# Mutations in a nanobody against a DUF1871 family protein

The target is a DUF1871 family protein from Actinomycetes.

Target sequence: MLPVESIRLLLNEWDPIGVADSVDDEYDCLVWPLLSRLRAGADVDGIRKYLRHEMSDHFGLDSDVDGIAERLVSWWGSR

Starting nanobody, numbered sequentially along its chain: EVQLVESGGGLVQPGGSLRLSCAASGFTFSSSEMSWVRQAPGKGLEWIGRILKVGIPVYNPSLKSLVTISRDNSKNTLYLQMNSLRAEDTATYYCATERYDDYYPPTSYWGQGTTVTVSS

Structure prediction before any mutation:
Amino acid sequence: MLPVESIRLLLNEWDPIGVADSVDDEYDCLVWPLLSRLRAGADVDGIRKYLRHEMSDHFGLDSDVDGIAERLVSWWGSR
Amino acid sequence: EVQLVESGGGLVQPGGSLRLSCAASGFTFSSSEMSWVRQAPGKGLEWIGRILKVGIPVYNPSLKSLVTISRDNSKNTLYLQMNSLRAEDTATYYCATERYDDYYPPTSYWGQGTTVTVSS
Repeated sequence: MLPVESIRLLLNEWDPIGVADSVDDEYDCLVWPLLSRLRAGADVDGIRKYLRHEMSDHFGLDSDVDGIAERLVSWWGSR
Repeated sequence: EVQLVESGGGLVQPGGSLRLSCAASGFTFSSSEMSWVRQAPGKGLEWIGRILKVGIPVYNPSLKSLVTISRDNSKNTLYLQMNSLRAEDTATYYCATERYDDYYPPTSYWGQGTTVTVSS
């Protein structure tokens, strides 16, 4: 499985908008920026900061990003 | 080939309203996130808002009360309705989209822009 496919899966499981049953690519705009940050060695705090910014600016949501940030970093370390 | 063509710009008096259009071709419009961005003369780019693939609009909080973004998938057209226009809304207005790919970083596509001038 490509890294981008794994990231998309994790994002769709999180599904902060609640649209994953209708649309499986709503969060694709986050996939490559997240992959780039993980490749650069971002830790949980770095991923959390990026996601908090994108949730507010891109999606207009005030969502809890701690869980998904931890899952992304953990997945990256174990692959 | 992806093409985005904005139209509907022109001269408008303060307090007026204007609807801009963005005609899209060369990609599956109905499954694409679309954005509006503007650039005032001598200024940087200012994001106006976007409409998500699922159809939910998201706005720059500073502009939320003044603009409405909508789409008509049957016409492959994105719209920007602007109300209560002010001199500071004078700008070139662009629509944009980003094409996602599993194997390559996404590519951004922009229209040529349409100019709105708000002047008495």

All structures and effects on binding described here are computed, and none has been tested by experiment.

## Trial 1: phenylalanine in place of Leu52

Problem: The starting nanobody is the first working design. What does phenylalanine in place of Leu52, in its CDR2 loop, do?

Solution: The mutation is expected to reduce affinity sharply. Leu52 rests against the target's Phe59, a hydrophobic pairing. The variant cannot be placed reliably on the target, so its contacts are unknown, but a larger, rigid ring may fit poorly here. Leucine stays.

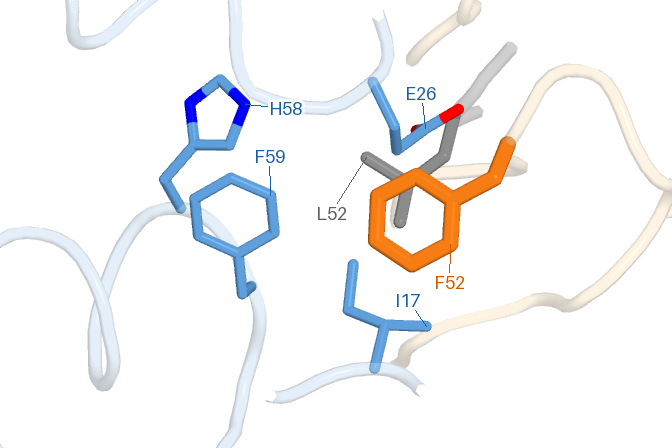
Phenylalanine (orange) in place of Leu52 (gray), with target Ile17, Glu26, His58 and Phe59 (blue). Each close-up shows one of several predicted models, with close polar atoms joined by dashes; the text goes by what most predictions agree on, which may be fewer bonds.

## Trial 2: threonine in place of Arg50

Problem: How does the binder fare with threonine in place of Arg50 in CDR2?

Solution: Affinity is expected to fall steeply, so arginine is retained. Arg50 hydrogen-bonds to the target's backbone at Asp57 and His58 and lies against His58. Modeling leaves the variant's position uncertain, but threonine is probably too short to reach that backbone.

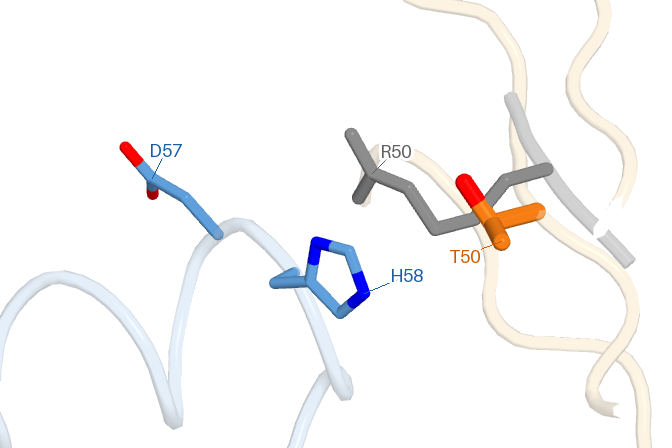
Threonine in place of Arg50, with target Asp57 and His58.

## Trial 3: asparagine in place of Ile56

Problem: What follows from asparagine in place of Ile56, also in CDR2?

Solution: This is expected to reduce affinity and is not kept. Ile56 only grazes the target's Ile17, and the variant has no dependable binding geometry. A polar amide may suit that hydrophobic neighbor less well, though so faint a contact explains little.

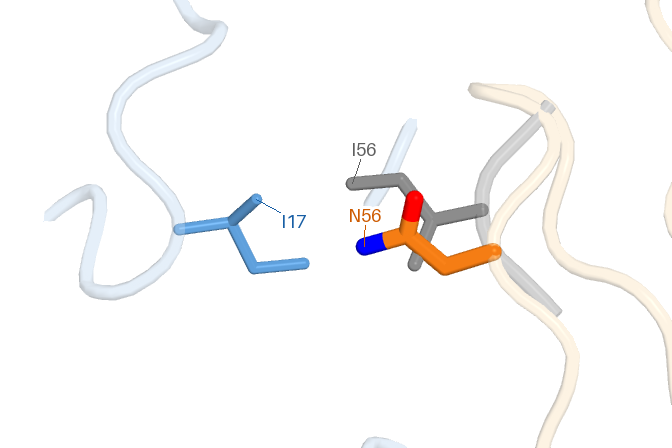
Asparagine in place of Ile56, with target Ile17.

## Trial 4: aspartate in place of Pro105

Problem: In the binder's CDR3, what is the effect of aspartate in place of Pro105?

Solution: A large reduction in affinity is expected, and the mutation is dropped. Pro105 sits against the target's Trp32. The variant's contacts cannot be assigned, but a short, negatively charged side chain is plausibly a poor partner for the electron-rich face of tryptophan.

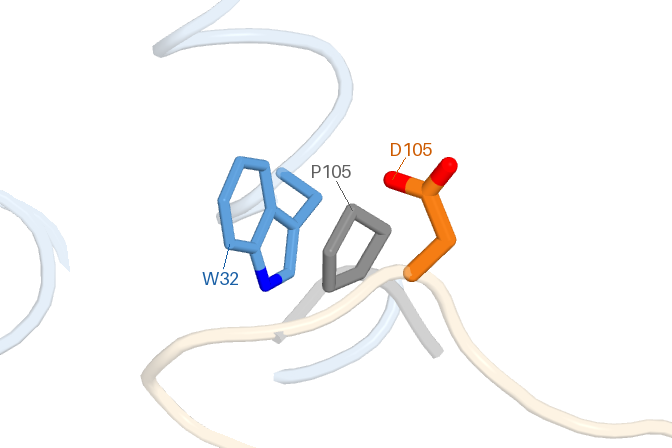
Aspartate in place of Pro105, with target Trp32.

## Trial 5: proline in place of Asp102

Problem: What happens with proline in place of Asp102 in CDR3?

Solution: Affinity is expected to stay about the same. Asp102 touches the target's Val4 and forms a salt bridge with its Arg8, but lies near the like charge of its Glu5. Proline keeps only the Val4 contact, so the lost attraction and relieved repulsion may cancel.

Nearby, binder Tyr100 trades target Arg8, Asp28 and Val31 for Cys29, and binder Tyr103 gains target Val4. The working design keeps Asp102.

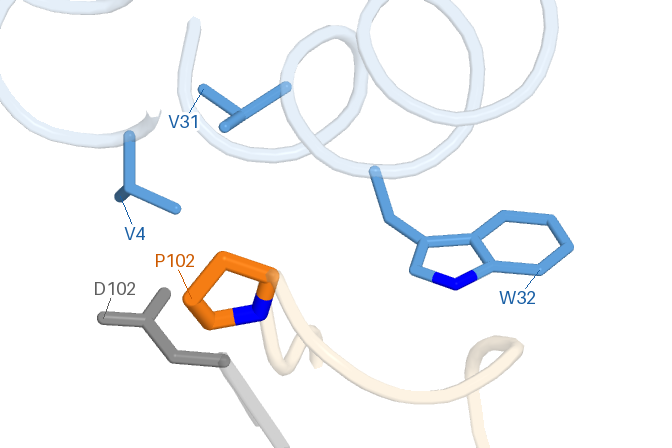
Proline in place of Asp102, with target Val4, Val31 and Trp32 and the old binder superimposed on the new pose.

## Trial 6: aspartate in place of Tyr103

Problem: How does aspartate in place of Tyr103, the next CDR3 residue, compare?

Solution: It is expected to reduce affinity, so tyrosine remains. Tyr103 leans on the target's Leu2, a nonpolar contact that a carboxylate would probably replace poorly. No reliable model of the bound variant is available to check this.

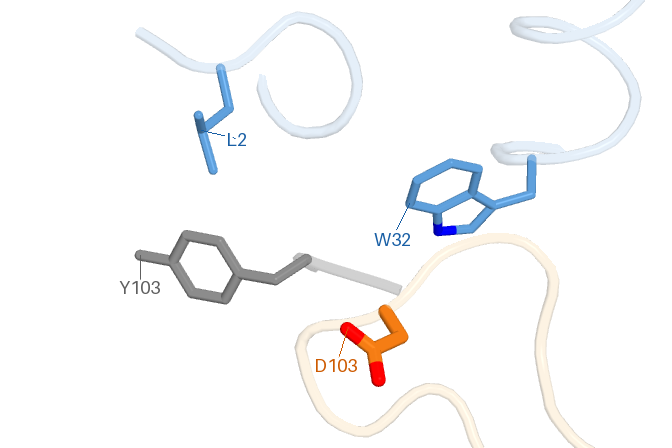
Aspartate in place of Tyr103, overlaid on the earlier design's pose, with target Leu2 and Trp32.

## Trial 7: arginine in place of Pro105

Problem: What does arginine in place of Pro105 do in CDR3?

Solution: The mutation is expected to enhance affinity, and it enters the working design. Like proline, arginine lies against the target's Trp32. Its positive, flat guanidinium group could make a cation–π interaction with the ring, which would also fit the poor result with aspartate.

Removing proline may also let the loop settle differently. Binder Tyr104 gains contact with target Val4 and a hydrogen bond to target Arg8. Binder Tyr100 gives up its own bond to Arg8 and leaves target Asp28 and Val31 for Cys29. The benefit could come from either the new side chain or this rearrangement.

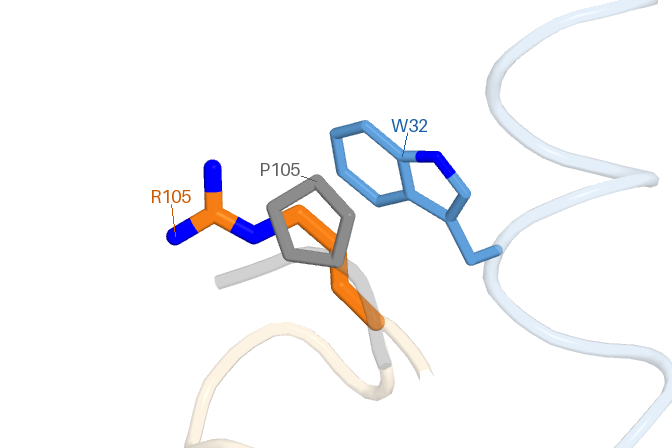
Arginine in place of Pro105, with target Trp32.

## Trial 8: alanine in place of Val54

Problem: With Arg105 now present, what comes of alanine in place of Val54 in CDR2?

Solution: Enhanced affinity is expected, and Ala54 is carried forward. Valine touches the target's Val19 and Val23 and makes a backbone hydrogen bond to its Glu26. Alanine keeps Val19 and the bond but lets go of Val23. Losing a contact does not itself explain a gain; perhaps the smaller side chain lets CDR2 sit more comfortably against this target loop.

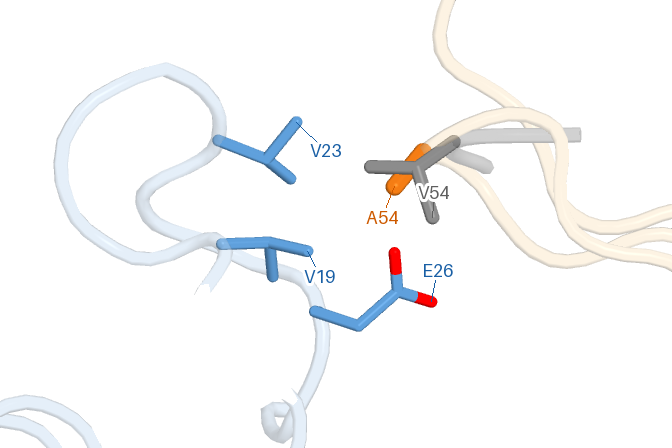
Alanine in place of Val54, with target Val19, Val23 and Glu26.

## Trial 9: lysine in place of Ala54

Problem: The working design now carries Ala54 and Arg105. How does it respond to lysine in place of Ala54?

Solution: Lysine is expected to reduce affinity greatly, so alanine stays. Contact with the target's Val19 survives, but both position 54 and the binder's Lys53 lose their backbone hydrogen bonds to target Glu26. The long side chain seems to displace the backbone, outweighing any attraction to the acidic residues nearby.

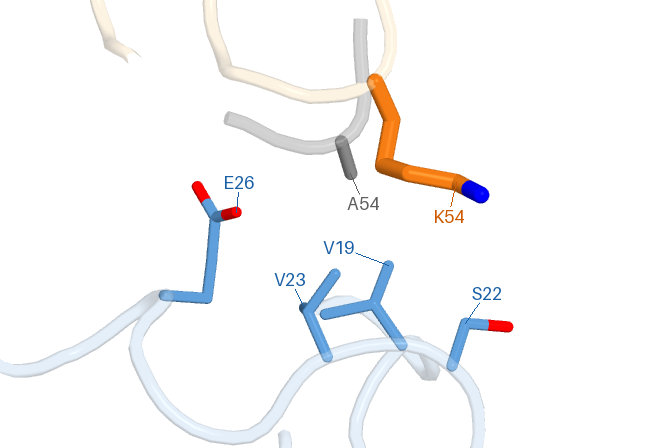
Lysine in place of Ala54, with target Val19, Ser22, Val23 and Glu26.

## Trial 10: phenylalanine in place of Ile56

Problem: What is the result of phenylalanine in place of Ile56 in CDR2?

Solution: Reduced affinity is expected, and isoleucine is kept. Ile56 brushes the target's Ile17 and Val19, whereas the new ring skims its Phe59. Binder Tyr104 also gains packing and a hydrogen bond with target Glu5. These contacts do not account for the decline.

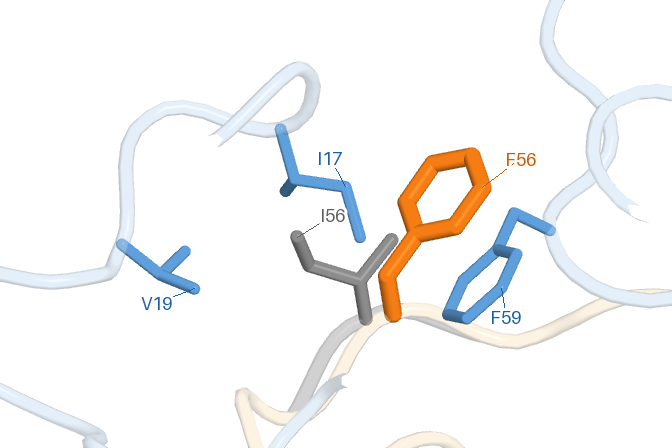
Phenylalanine in place of Ile56, with target Ile17, Val19 and Phe59.

## Trial 11: aspartate in place of Leu52

Problem: How does aspartate in place of Leu52 in CDR2 affect the design?

Solution: It is expected to reduce affinity severely and is discarded. The variant finds no well-defined position on the target. A likely reason is that leucine's hydrophobic contact with target Phe59 gives way to a charge that is costly to shield from water.

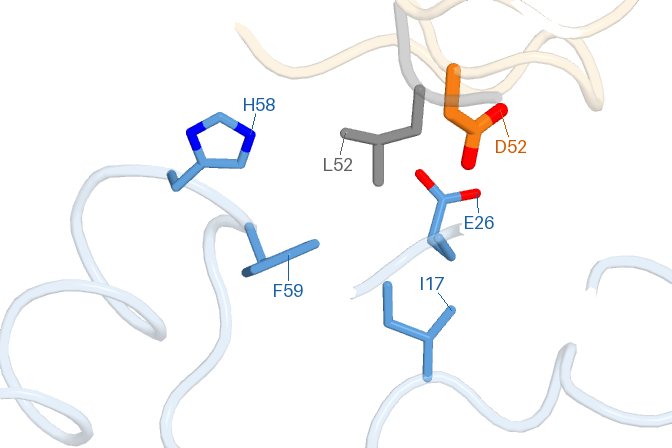
Aspartate in place of Leu52, overlaid on the earlier design's pose, with target Ile17, Glu26, His58 and Phe59.

## Trial 12: phenylalanine in place of Arg105

Problem: What does phenylalanine in place of Arg105 in CDR3 bring?

Solution: A steep drop in affinity is expected, so Arg105 stays. Both side chains rest on the target's Trp32, and contact alone does not separate them. Since arginine outperforms proline, aspartate and phenylalanine, its combination of positive charge and flexible reach may be what matters.

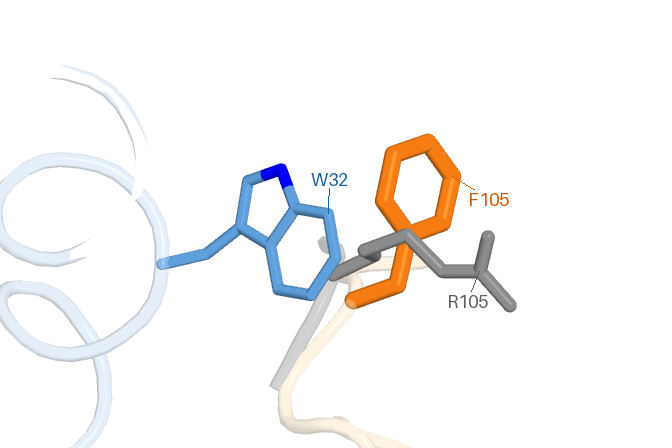
Phenylalanine in place of Arg105, with target Trp32.

## Trial 13: aspartate in place of Tyr103

Problem: What does aspartate in place of Tyr103 do now that the binder has Ala54 and Arg105?

Solution: This time it is expected to leave affinity essentially unchanged, and it is not adopted. Tyr103 now lies against the target's Trp32 rather than Leu2, while aspartate only grazes target Val4 and Trp32. With Arg105 also engaging Trp32, the tyrosine may have become dispensable. A mutation's effect can depend on the rest of the design.

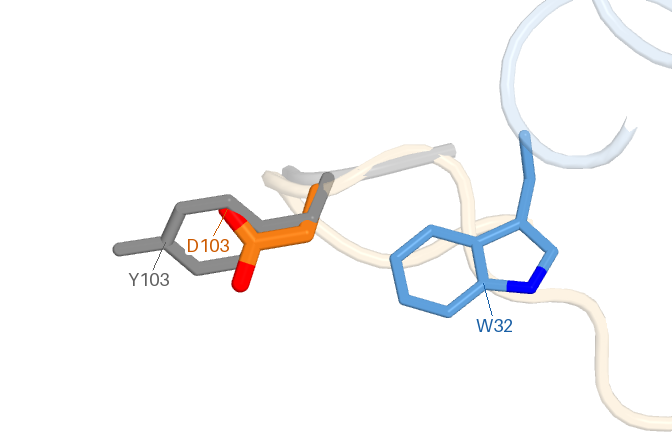
Aspartate in place of Tyr103, with target Trp32.

## Trial 14: threonine in place of Arg50

Problem: And what does threonine in place of Arg50 do in this newer working design?

Solution: Again it is expected to reduce affinity sharply, and arginine remains. Threonine makes no lasting contact with the target, forfeiting the hydrogen bonds to the backbone of Asp57 and His58 and the packing against His58. This supports the inference that the position needs reach.

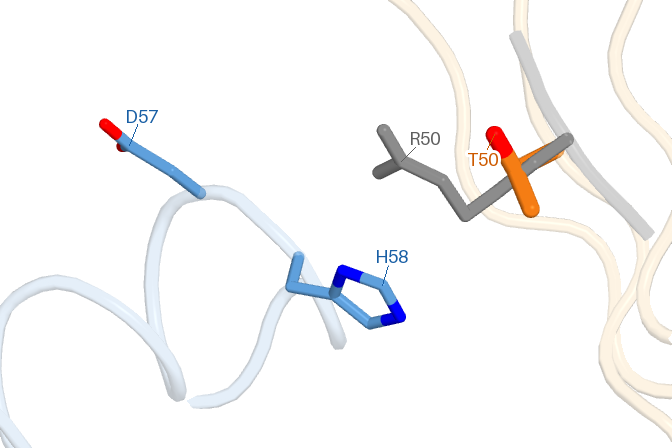
Threonine in place of Arg50, with target Asp57 and His58.

## Trial 15: proline in place of Glu33

Problem: In CDR1, what follows from proline in place of Glu33?

Solution: Much lower affinity is expected, so Glu33 is retained. Although near the like-charged target Glu26, it touches and hydrogen-bonds to target His58. Proline holds no stable contact, and binder Arg50 loses its bond to the target's Asp57 backbone.

New contacts appear, from binder Arg50, Leu52 and Pro106 to target His58, Glu26 and Trp32 respectively, but apparently do not compensate. Proline may also strain the backbone.

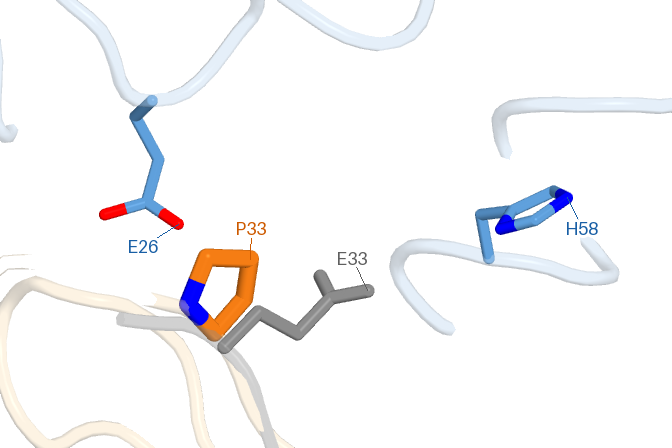
Proline in place of Glu33, with target Glu26 and His58.

## Trial 16: tryptophan in place of Val58

Problem: How does the binder fare with tryptophan in place of Val58 in CDR2?

Solution: The mutation is expected to reduce affinity greatly and is set aside. Tryptophan keeps valine's contact with the target's Phe59 and adds its Gly60, while binder Leu52 gains target Glu26. The added contacts do not explain the loss, though the bulky ring may disturb the fit around Phe59.

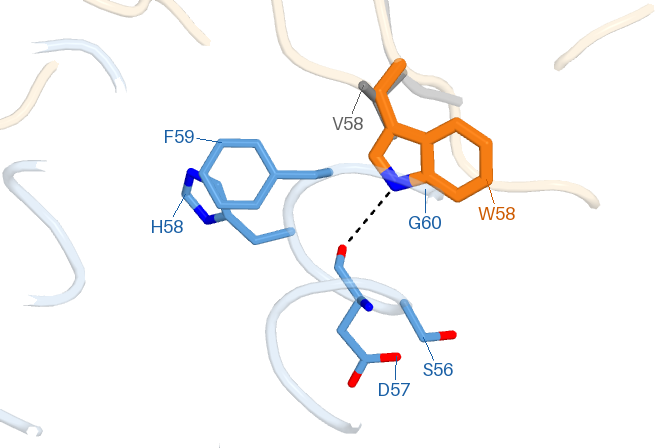
Tryptophan in place of Val58, with target Ser56, Asp57, His58, Phe59 and Gly60.

## Trial 17: phenylalanine in place of Ala54

Problem: What is the effect of phenylalanine in place of Ala54 in CDR2?

Solution: A large loss of affinity is expected, and alanine stays. The ring reaches the target's Val23 as well as Val19, but binder positions 53 and 54 both lose their backbone hydrogen bonds to target Glu26. Lys53 also stops packing against target Asp25. As with lysine at position 54, bulk appears to push the loops apart.

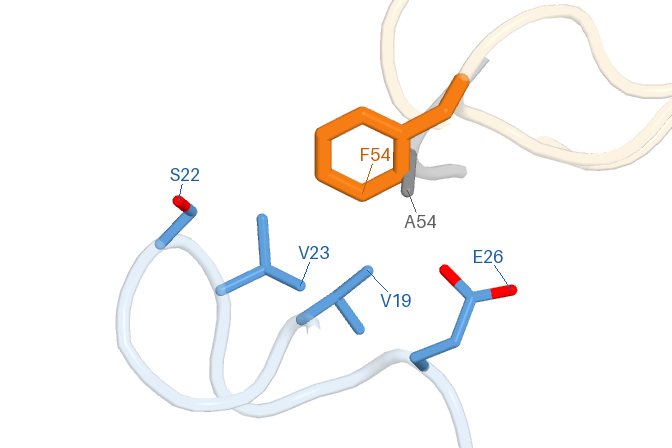
Phenylalanine in place of Ala54, with target Val19, Ser22, Val23 and Glu26.

## Trial 18: alanine in place of Leu52

Problem: What happens with alanine in place of Leu52 in CDR2?

Solution: Alanine is expected to reduce affinity steeply, so leucine is kept. The variant's placement is uncertain, but a methyl group probably cannot reach the target's Phe59. Taken with phenylalanine and aspartate, this suggests that both size and hydrophobicity matter here.

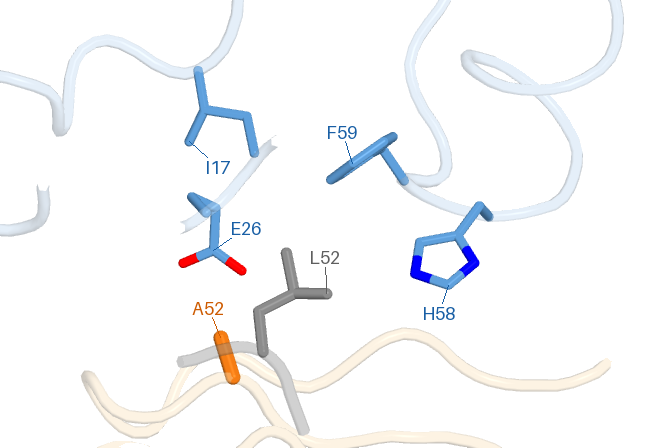
Alanine in place of Leu52, overlaid on the earlier design's pose, with target Ile17, Glu26, His58 and Phe59.

## Alanine in place of Val54 with arginine in place of Pro105

The best design overall carries these two mutations, which together are expected to enhance affinity greatly over the starting nanobody. Its interface is predicted with moderate confidence.

Final sequence: EVQLVESGGGLVQPGGSLRLSCAASGFTFSSSEMSWVRQAPGKGLEWIGRILKAGIPVYNPSLKSLVTISRDNSKNTLYLQMNSLRAEDTATYYCATERYDDYYRPTSYWGQGTTVTVSS

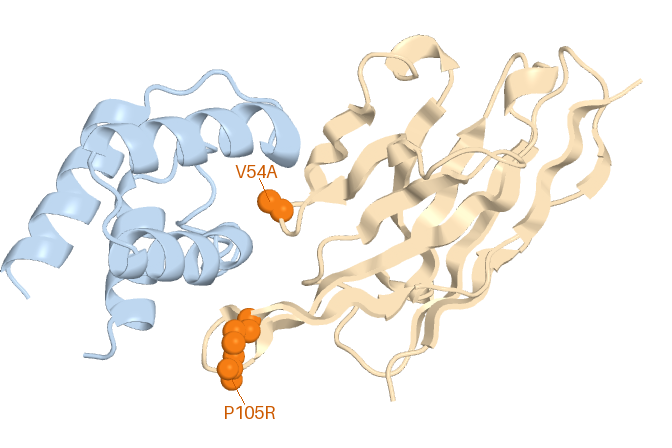
The whole final complex, with the target pale blue, the binder pale orange, and Ala54 and Arg105 as orange spheres.

Around the target's Asp57, His58 and Phe59, the predictions favor long hydrogen-bonding side chains beside medium-sized aliphatic ones. Binder Glu33 and Arg50 supply the bonds, while Leu52 and Val58 meet Phe59. Every replacement tried at these positions carries a large predicted cost.

At the target loop from Val19 to Glu26, they favor a small residue at binder position 54, with alanine the best tried, so that it and Lys53 keep their backbone hydrogen bonds to Glu26. Isoleucine remains preferred at binder position 56 despite its light contact.

At the target's Trp32, they favor arginine at binder position 105, with Tyr100 and Tyr104 covering the neighboring helical surface. Positions 102 and 103 look more tolerant, though 103 does so only once Ala54 and Arg105 are present.

The predictions argue against bulk at binder positions 54 and 58, a short side chain at 50, proline at 33, a change of size or charge at 52, and aspartate or phenylalanine at 105. They favor preserving close fit and hydrogen bonds over adding contacts for their own sake.